Computed Mutants of an Antibody Fv Against a Bacterial ATPase

The target was a bacterial ATPase, or possibly one domain of it, and the binder was an antibody Fv with a heavy chain (H:) and a light chain (L:). Every structure and every outcome reported here was computed, not measured, so all statements about binding are predictions. Binder residues carry the prefix H: or L:, target residues carry none, and numbering is sequential along each chain.

Target sequence: MSHVVAVMEREAGLGYRLAGVELREASTAEEMGRKVEALSADPGVRLVLLDEDMFRGLPAALQRKLEESRMPVFLPVPALPLRTGAVRPEEYIARLIRRAVGYQIRIRR

Starting design: VH: QVQLQQPGAELVKPGASVKLSCKASGYTFSIVDMNWVKQRPGQGLEWIGNIFPILDITHYNEKFKNKATLTVDTSSSTAYMQLSSLTSDDSAVYYCANLNEYFNYWGQGTLVTVSA VL: DIVMTQAAPSVPVTPGESVSISCRSSKSLVDAIGDEALYWFLQRPGQSPQLLIYRASDRASGVPDRFSGSGSGTAFTLRISRVEAEDVGVYYCLQSFESPFTFGAGTKLELK

This is the structural model for those sequences.
Amino acid sequence: MSHVVAVMEREAGLGYRLAGVELREASTAEEMGRKVEALSADPGVRLVLLDEDMFRGLPAALQRKLEESRMPVFLPVPALPLRTGAVRPEEYIARLIRRAVGYQIRIRR
Amino acid sequence: QVQLQQPGAELVKPGASVKLSCKASGYTFSIVDMNWVKQRPGQGLEWIGNIFPILDITHYNEKFKNKATLTVDTSSSTAYMQLSSLTSDDSAVYYCANLNEYFNYWGQGTLVTVSA
Amino acid sequence: DIVMTQAAPSVPVTPGESVSISCRSSKSLVDAIGDEALYWFLQRPGQSPQLLIYRASDRASGVPDRFSGSGSGTAFTLRISRVEAEDVGVYYCLQSFESPFTFGAGTKLELK
Repeated sequence: MSHVVAVMEREAGLGYRLAGVELREASTAEEMGRKVEALSADPGVRLVLLDEDMFRGLPAALQRKLEESRMPVFLPVPALPLRTGAVRPEEYIARLIRRAVGYQIRIRR
Repeated sequence: QVQLQQPGAELVKPGASVKLSCKASGYTFSIVDMNWVKQRPGQGLEWIGNIFPILDITHYNEKFKNKATLTVDTSSSTAYMQLSSLTSDDSAVYYCANLNEYFNYWGQGTLVTVSA
Repeated sequence: DIVMTQAAPSVPVTPGESVSISCRSSKSLVDAIGDEALYWFLQRPGQSPQLLIYRASDRASGVPDRFSGSGSGTAFTLRISRVEAEDVGVYYCLQSFESPFTFGAGTKLELK
């Protein structure tokens, strides 16, 4: 999915890569901050999945800015362990995003 | 406040098509899948399919893949389901719904009546 | 497709009684994260379905604590303690483990 990008550690992102999501590797909140700035300016990106723990390490003002963004949408997600016998990539990622989105929308208000 | 707004009723002739709408408000439409559910009078619930707007992915229950077509208009936050080649078996209430673990809202349903 | 079976089509109750409604799936509903992809809904007469329970046992916001869900894998139970008149309607289980999502046939709760 060329319009969906994940920002997280390589190991945490392997499941997303298998589902067809582009991975922008980041190992620290500082690295994530730089990647999200670049992704915010990319008109081809509609959804950015963020490592949840790393997202919580961002400055609070940046967290709020990302939560309010509508294009692209930034969505904190848990690490996605690599799973043997995985279903079709599209179904897998839709299932995981559906769960993460429901939680985030409820708490955002 | 989250709302999924559906027209109350549609009266249609056999063999025709109808396009049902579901207008969403109160949340970011593009990042939540929209599901469609059929319920004949006095009967149970049947999942027709869903559409995930930001992923541009649609899944159909095989039973309905030649009956229903799901689309969205993200600019108006509206989901659509077109039902084709209508017969009396298609007379039912059709719900749109979010079936997310943490986010679960239903429209009030559209009663489709197929009558000569 | 995953078949969801609610063996009892109806259950008559007297207000104040406790009841259990069962649902069985043809396949384990435990997802990749270890959660059960199982919902319980109540549809009151003339209304849209209302979520009661998600992940087999988690109560939805605003749902009274007399509703509880239990079970795992392929066998699930909704328990309603001290049934009230407002609890009448049809109870459905739904799996969202895999496409197509499938409902049980429903169990109607009726006052005696």

The site centered on a target helix running from E90 to Y103. Its arginines R95, R98 and R99 gave it a strong positive charge, while A94, L96, I97 and V101 added greasy surface. Beside it lay a hydrophobic patch from the strands (L47, V73, L75), the loop P78 to P81, and the tail from I105 to R108. In the starting design, H:I31 and H:I54 lay against the strand patch, H:F52 and H:L55 covered the helix, and H:D33 sat against R98. H:E101 and L:D35 formed salt bridges with R99, and L:I33 touched the same arginine. This design was the first current lead.

Mutant 1 combined H:Y27G, H:F52G and H:Y102A. In the current lead, H:Y27 (CDR-H1) made no lasting contact with the target, H:F52 (CDR-H2) packed against A94, I97 and R98, and H:Y102 (CDR-H3) packed against G102, Y103 and R106. Predicted affinity was lower, and the current lead was retained. The model gave no reliable placement for the mutant, so no new contacts can be described. A likely reason is the loss of two large aromatic side chains from the interface, although the three mutations were not separated.

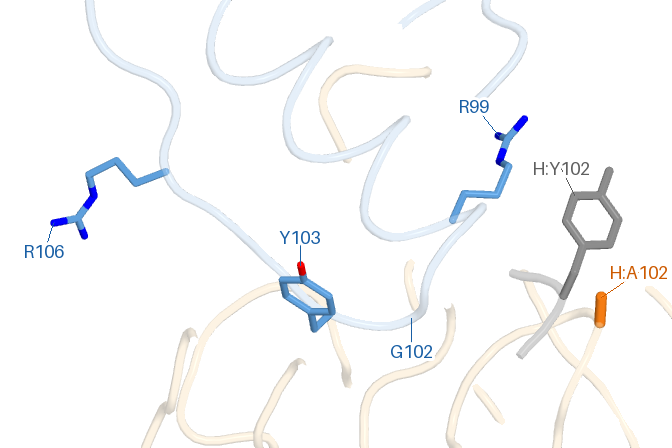
Close-up of H:Y102A, with target residues R99, G102, Y103 and R106. Dashes in these pictures mark polar contacts in a single prediction; some don't hold up in repeat predictions, and the text doesn't count them.

Mutant 2 carried the single mutation H:D33N in CDR-H1. The aspartate had packed against R98, placing a negative charge beside a positive one. With asparagine there, predicted affinity was lower and the current lead stayed in place. The binding pose could not be modelled with confidence. Asparagine is close to aspartate in size but uncharged, so the lost attraction to R98 probably mattered.

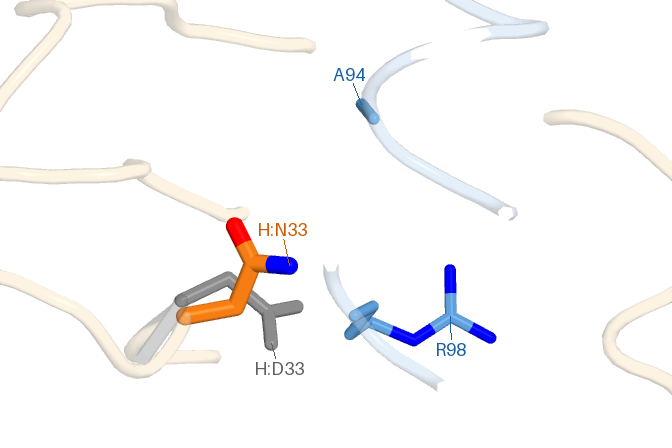
Close-up of H:D33N, laid onto the earlier design's pose, with target residues A94 and R98.

Mutant 3 paired H:I31E with L:Y54L. H:I31 (CDR-H1) had packed against V73 and V101, two hydrophobic residues, whereas L:Y54, a framework residue, made only slight contact with R106. Predicted affinity was lower, so the mutations were not carried forward. Again the modelled pose was too uncertain to read contacts from. Glutamate would bring a charge to a greasy surface, which plausibly explains the drop, but the share due to L:Y54L is unknown.

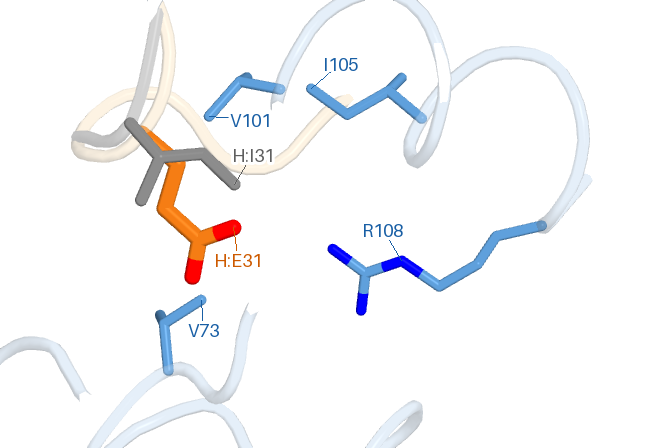
Close-up of H:I31E, laid onto the earlier design's pose, with target residues V73, V101, I105 and R108.

Mutant 4 changed one residue in CDR-L1, L:I33F. The isoleucine had packed against R99 alone. Predicted affinity was higher, and this mutant became the current lead. The phenylalanine kept R99 and also reached P81 and L96. Its larger, aromatic side chain probably covered more of the surface between the helix and the proline-rich loop.

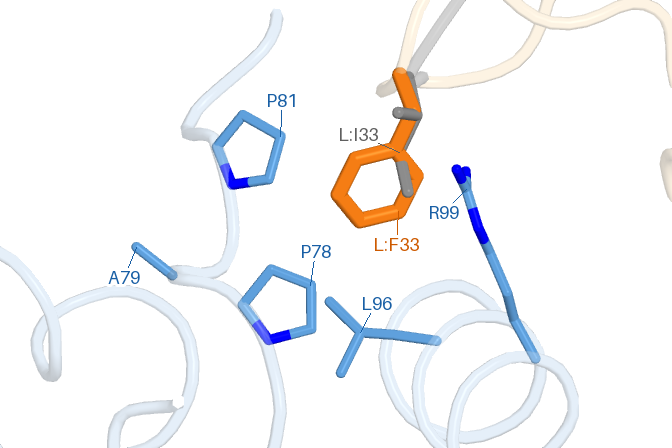
Close-up of L:I33F, with target residues P78, A79, P81, L96 and R99.

Mutant 5 joined H:E101D in CDR-H3 to L:A37Q in CDR-L1. H:E101 had formed a salt bridge with R99, and L:A37 lay at the edge of R95 with little contact. Predicted affinity was higher, and both mutations were carried forward. Neither new residue held a lasting contact of its own, and the salt bridge from position 101 was gone. Elsewhere, the backbone of H:L99 gained a hydrogen bond to R98 and L:F101 packed against R98, while H:L55 lost A94, H:N100 lost its packing on R98 and L:D31 lost R95. These mixed changes do not clearly explain the gain, nor do they show which mutation produced it.

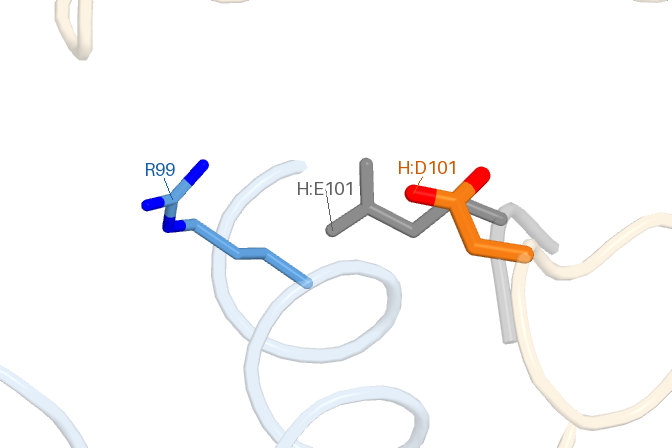
Close-up of H:E101D, with target residue R99.

Mutant 6 combined L:A32I and L:F33I, neighbors in CDR-L1. L:A32 had brushed P81 and R83, and L:F33 had packed against P81 and R99. Predicted affinity was lower, and the current lead was kept. L:I32 packed against T84 and Y92, and L:I33 against L96 and R99, so position 33 no longer reached P81. H:L55 regained A94, but the H:L99 backbone hydrogen bond to R98 and the L:F101 packing on R98 disappeared. Loss of the aromatic ring at position 33 is a reasonable explanation, in keeping with mutant 4, though L:A32I may have contributed.

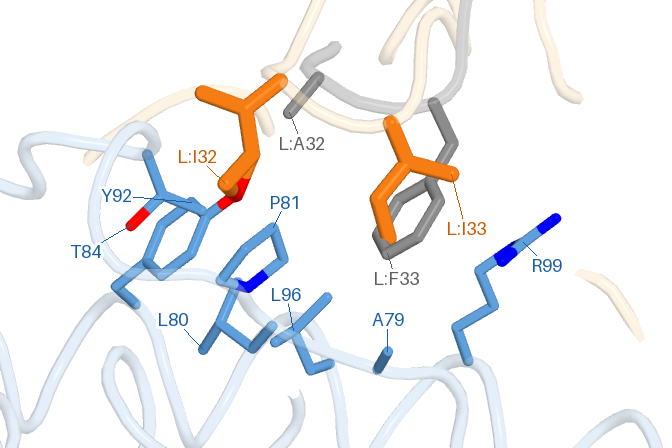
Close-up of L:F33I and L:A32I, with target residues A79, L80, P81, T84, Y92, L96 and R99.

Mutant 7 changed two adjacent CDR-H3 residues, H:Y102R and H:F103L. The tyrosine had packed against G102, Y103 and R106, and the phenylalanine against I105. Predicted affinity was higher, and the pair entered the current lead. The side chain of H:R102 hydrogen-bonded to the backbone of G102, while its own backbone hydrogen-bonded to R108. H:L103 packed against I107. H:I31 added L47 and L75, and H:V32 added V101, at the cost of the L:F97 backbone hydrogen bond to R95. The polar arginine probably suited the exposed backbone at the helix end, but the separate effects of the two mutations remain unresolved.

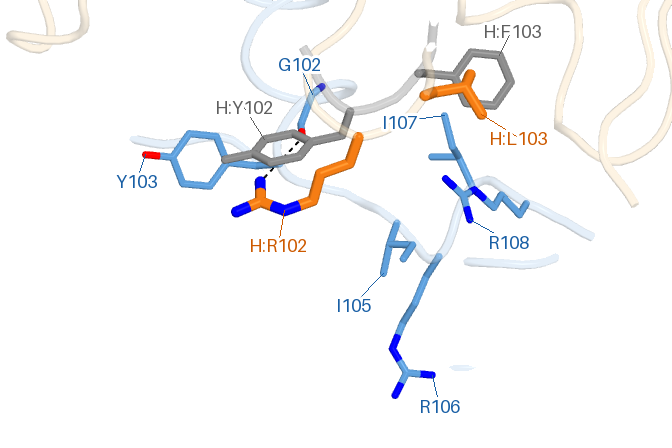
Close-up of H:Y102R and H:F103L, with target residues G102, Y103, I105, R106, I107 and R108.

Mutant 8 tested L:F97L alone in CDR-L3. In the current lead this phenylalanine was only marginally in touch with R95. Predicted affinity was essentially unchanged, and the current lead was not replaced. The leucine made the same marginal contact. A side chain so little engaged with the target would be expected to tolerate a change of size.

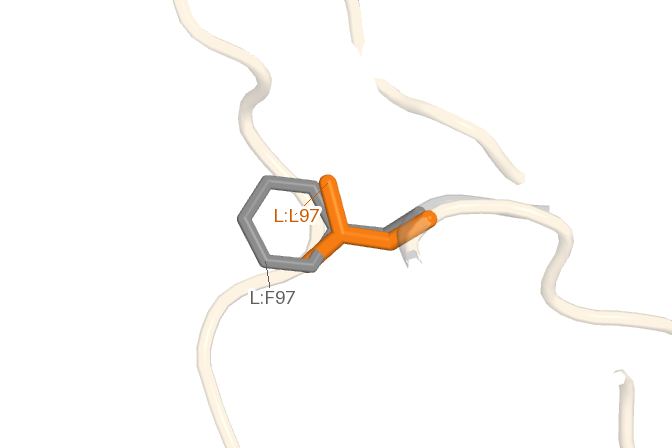
Close-up of L:F97L, with no target residue close enough to be drawn.

Mutant 9 kept L:F97L and added H:L99G in CDR-H3. H:L99 had contributed a hydrogen bond from its backbone to R98. Predicted affinity was lower, and the current lead stood. H:G99 held no lasting contact, and H:I31 lost its packing on L47, L75 and I97. There were gains on the light chain: the L:L97 backbone hydrogen-bonded to R95, L:D31 formed a salt bridge with R95, and L:F33 packed against L80 and R95. These did not offset the loss. Since L:F97L alone had been neutral, suspicion fell on glycine, which removes the whole side chain at position 99.

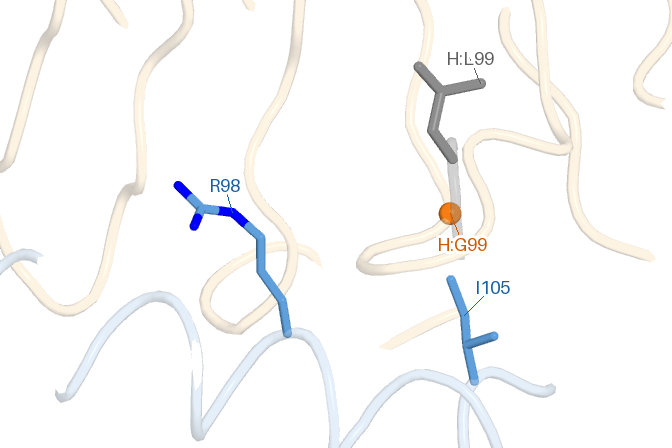
Close-up of H:L99G, with target residues R98 and I105.

Mutant 10 isolated H:L99G. It again replaced the residue whose backbone was hydrogen-bonded to R98. Predicted affinity was lower, and the mutation was not adopted. H:G99 retained only a faint contact with R98, and H:I31 once more lost L47, L75 and I97. The leucine side chain therefore seems to matter even though its recorded bond came from the backbone; its bulk may help keep the neighboring loops in place.

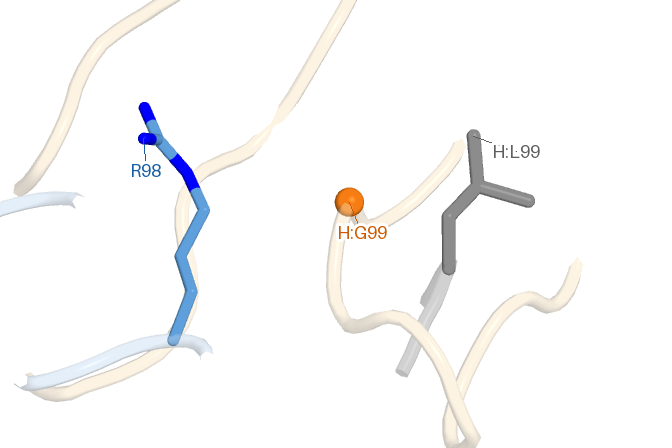
Close-up of H:L99G, with target residue R98.

Mutant 11 placed H:L99G alongside L:S96T in CDR-L3. The leucine's backbone bond to R98 was as before, and L:S96 sat at the margin of R98. Predicted affinity was lower, leaving the current lead unchanged. H:G99 had no lasting contact, L:T96 shifted to a marginal contact with R95, and H:I31 lost the same three hydrophobic partners. A backbone hydrogen bond from H:I54 to H3 and packing of L:A32 on Y92 were gained. The result fits the penalty already seen for glycine, with no sign that threonine relieved it.

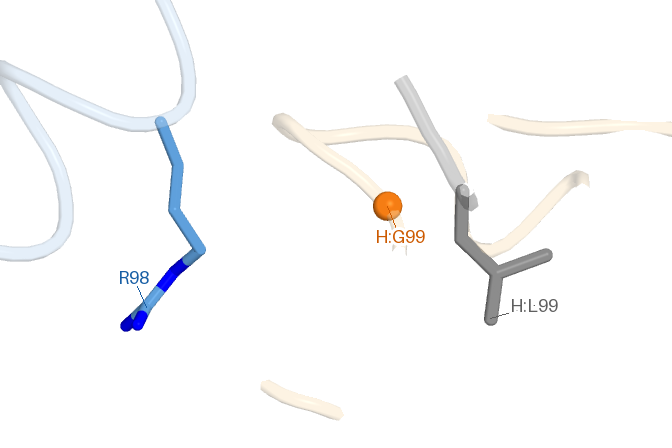
Close-up of H:L99G, with target residue R98.

Mutant 12 combined H:I54Y in CDR-H2 with H:D101N and H:Y105D in CDR-H3. H:I54 had packed against R46, L47 and V73, H:D101 against G102, and H:Y105 against R108. Predicted affinity was far lower, and the current lead remained. No dependable pose emerged. Tyrosine is bulkier and more polar than isoleucine, so it may have fitted the L47 and V73 patch poorly, but the three mutations cannot be ranked.

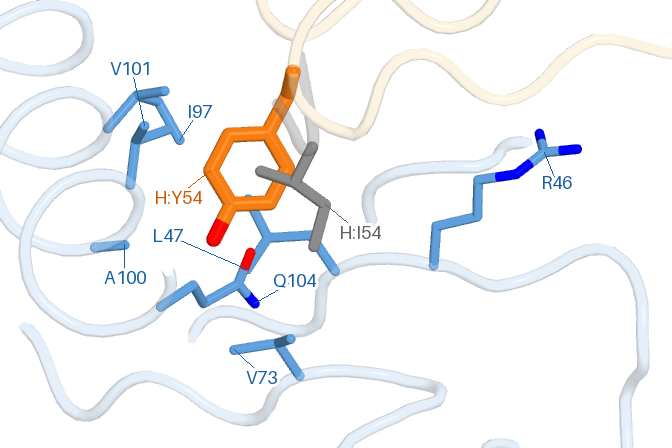
Close-up of H:I54Y, with target residues R46, L47, V73, I97, A100, V101 and Q104.

Mutant 13 combined H:D101L, H:L103V and L:F33Y. H:D101 had packed against G102, H:L103 against I107, and L:F33 against P78, P81, L96 and R99. Predicted affinity was higher, and all three mutations joined the current lead. H:L101 packed against both G102 and Y103, whereas H:V103 made only a light contact with V101. L:Y33 kept P78, P81 and R99, gave up L96, and gained a side-chain hydrogen bond to the backbone of A79. H:N100 also packed against R98 and L:D35 hydrogen-bonded to Y103, while H:V32 lost V101. Tyrosine's pairing of an aromatic ring with a polar group offers one plausible reason, but no mutation was tested alone.

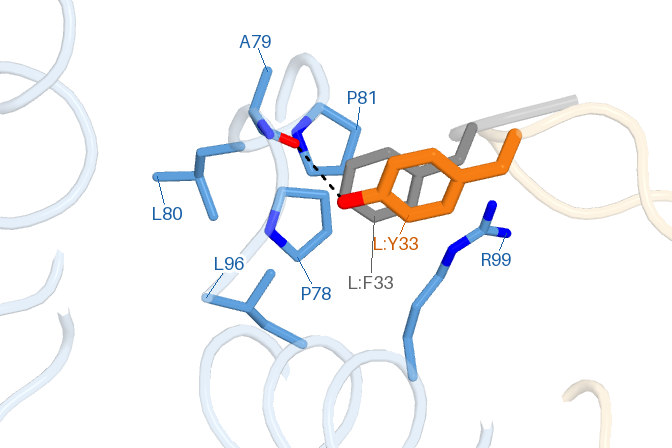
Close-up of L:F33Y, with target residues P78, A79, L80, P81, L96 and R99.

Mutant 14 paired H:I57N in CDR-H2 with L:Y33V. H:I57 had packed against E90, and L:Y33 had the contacts just described, including the hydrogen bond to A79. Predicted affinity was far lower, and neither mutation was kept. H:N57 made only loose contact with E90 and A94, and L:V33 touched R99 alone. H:L55 regained A94 and H:R102 packed against Y103, but L:A32 lost P81. Valine has neither the ring nor the polar group of tyrosine, a likely part of the loss; the asparagine's share is unknown.

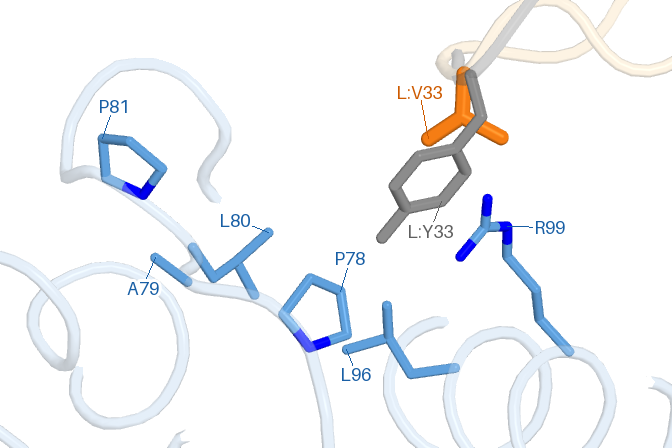
Close-up of L:Y33V, with target residues P78, A79, L80, P81, L96 and R99.

Mutant 15 paired H:I31V with L:Y33S. H:I31 had packed against L47, V73, L75 and V101, and L:Y33 still bridged P78, P81, R99 and A79. Predicted affinity was far lower, and the current lead was unchanged. The pose could not be trusted, so contacts are not reported. Serine lacks tyrosine's aromatic bulk, which probably hurt, while valine is only slightly smaller than isoleucine; their effects were not separated.

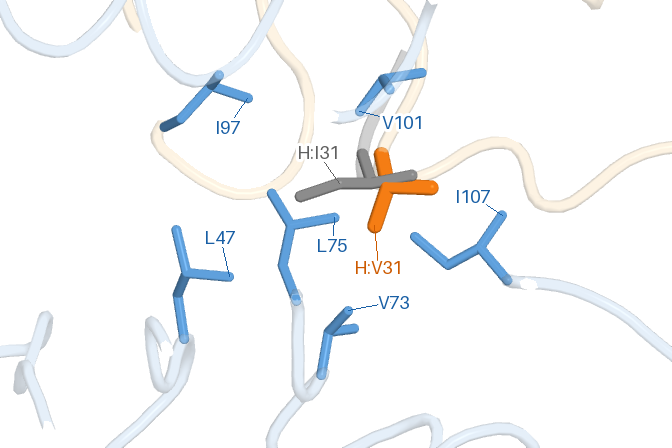
Close-up of H:I31V, laid onto the earlier design's pose, with target residues L47, V73, L75, I97, V101 and I107.

The best design overall was mutant 13, with predicted affinity far higher than that of the starting design. It differed from the start by H:E101L, H:Y102R, H:F103V, L:I33Y and L:A37Q.

Final design: VH: QVQLQQPGAELVKPGASVKLSCKASGYTFSIVDMNWVKQRPGQGLEWIGNIFPILDITHYNEKFKNKATLTVDTSSSTAYMQLSSLTSDDSAVYYCANLNLRVNYWGQGTLVTVSA VL: DIVMTQAAPSVPVTPGESVSISCRSSKSLVDAYGDEQLYWFLQRPGQSPQLLIYRASDRASGVPDRFSGSGSGTAFTLRISRVEAEDVGVYYCLQSFESPFTFGAGTKLELK

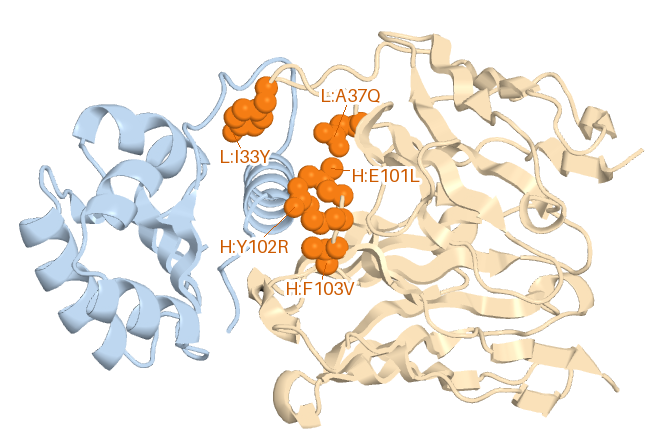
The whole final complex, with the target in pale blue, the binder in pale orange, and the side chains that differ from the start as orange spheres.

Taken together, the predictions favored a binder that matched both the greasy and the positively charged parts of this site. The clearest single position was L:33, where an aromatic side chain spanned P81 and R99. Phenylalanine alone improved on isoleucine, and tyrosine, which added a hydrogen bond to A79, was part of the best design. Isoleucine, valine and serine all appeared in weaker mutants, though each time beside another mutation.

On the heavy chain, position 31 favored isoleucine against L47, V73, L75 and V101; glutamate and valine there both accompanied losses, in combination with other changes. Position 54 likewise appeared to want an aliphatic side chain, and H:F52 a large aromatic one, but the evidence came from multiple mutants. H:D33 should keep its negative charge facing R98, and H:L99 should not become glycine, since each of those mutations lowered predicted affinity by itself.

The tip of CDR-H3 was more adaptable. Position 101 accepted aspartate and then leucine in improving combinations, so a salt bridge to R99 from that position was not essential. Arginine at 102 suited the helix end near G102, and leucine or valine served at 103. L:D31 and L:D35 formed salt bridges with R99 in the final model and are sensible to retain, though neither was tested. L:F97 mattered little. The predictions advise against charge on the hydrophobic strand patch, loss of the ring at L:33, and glycine at H:99.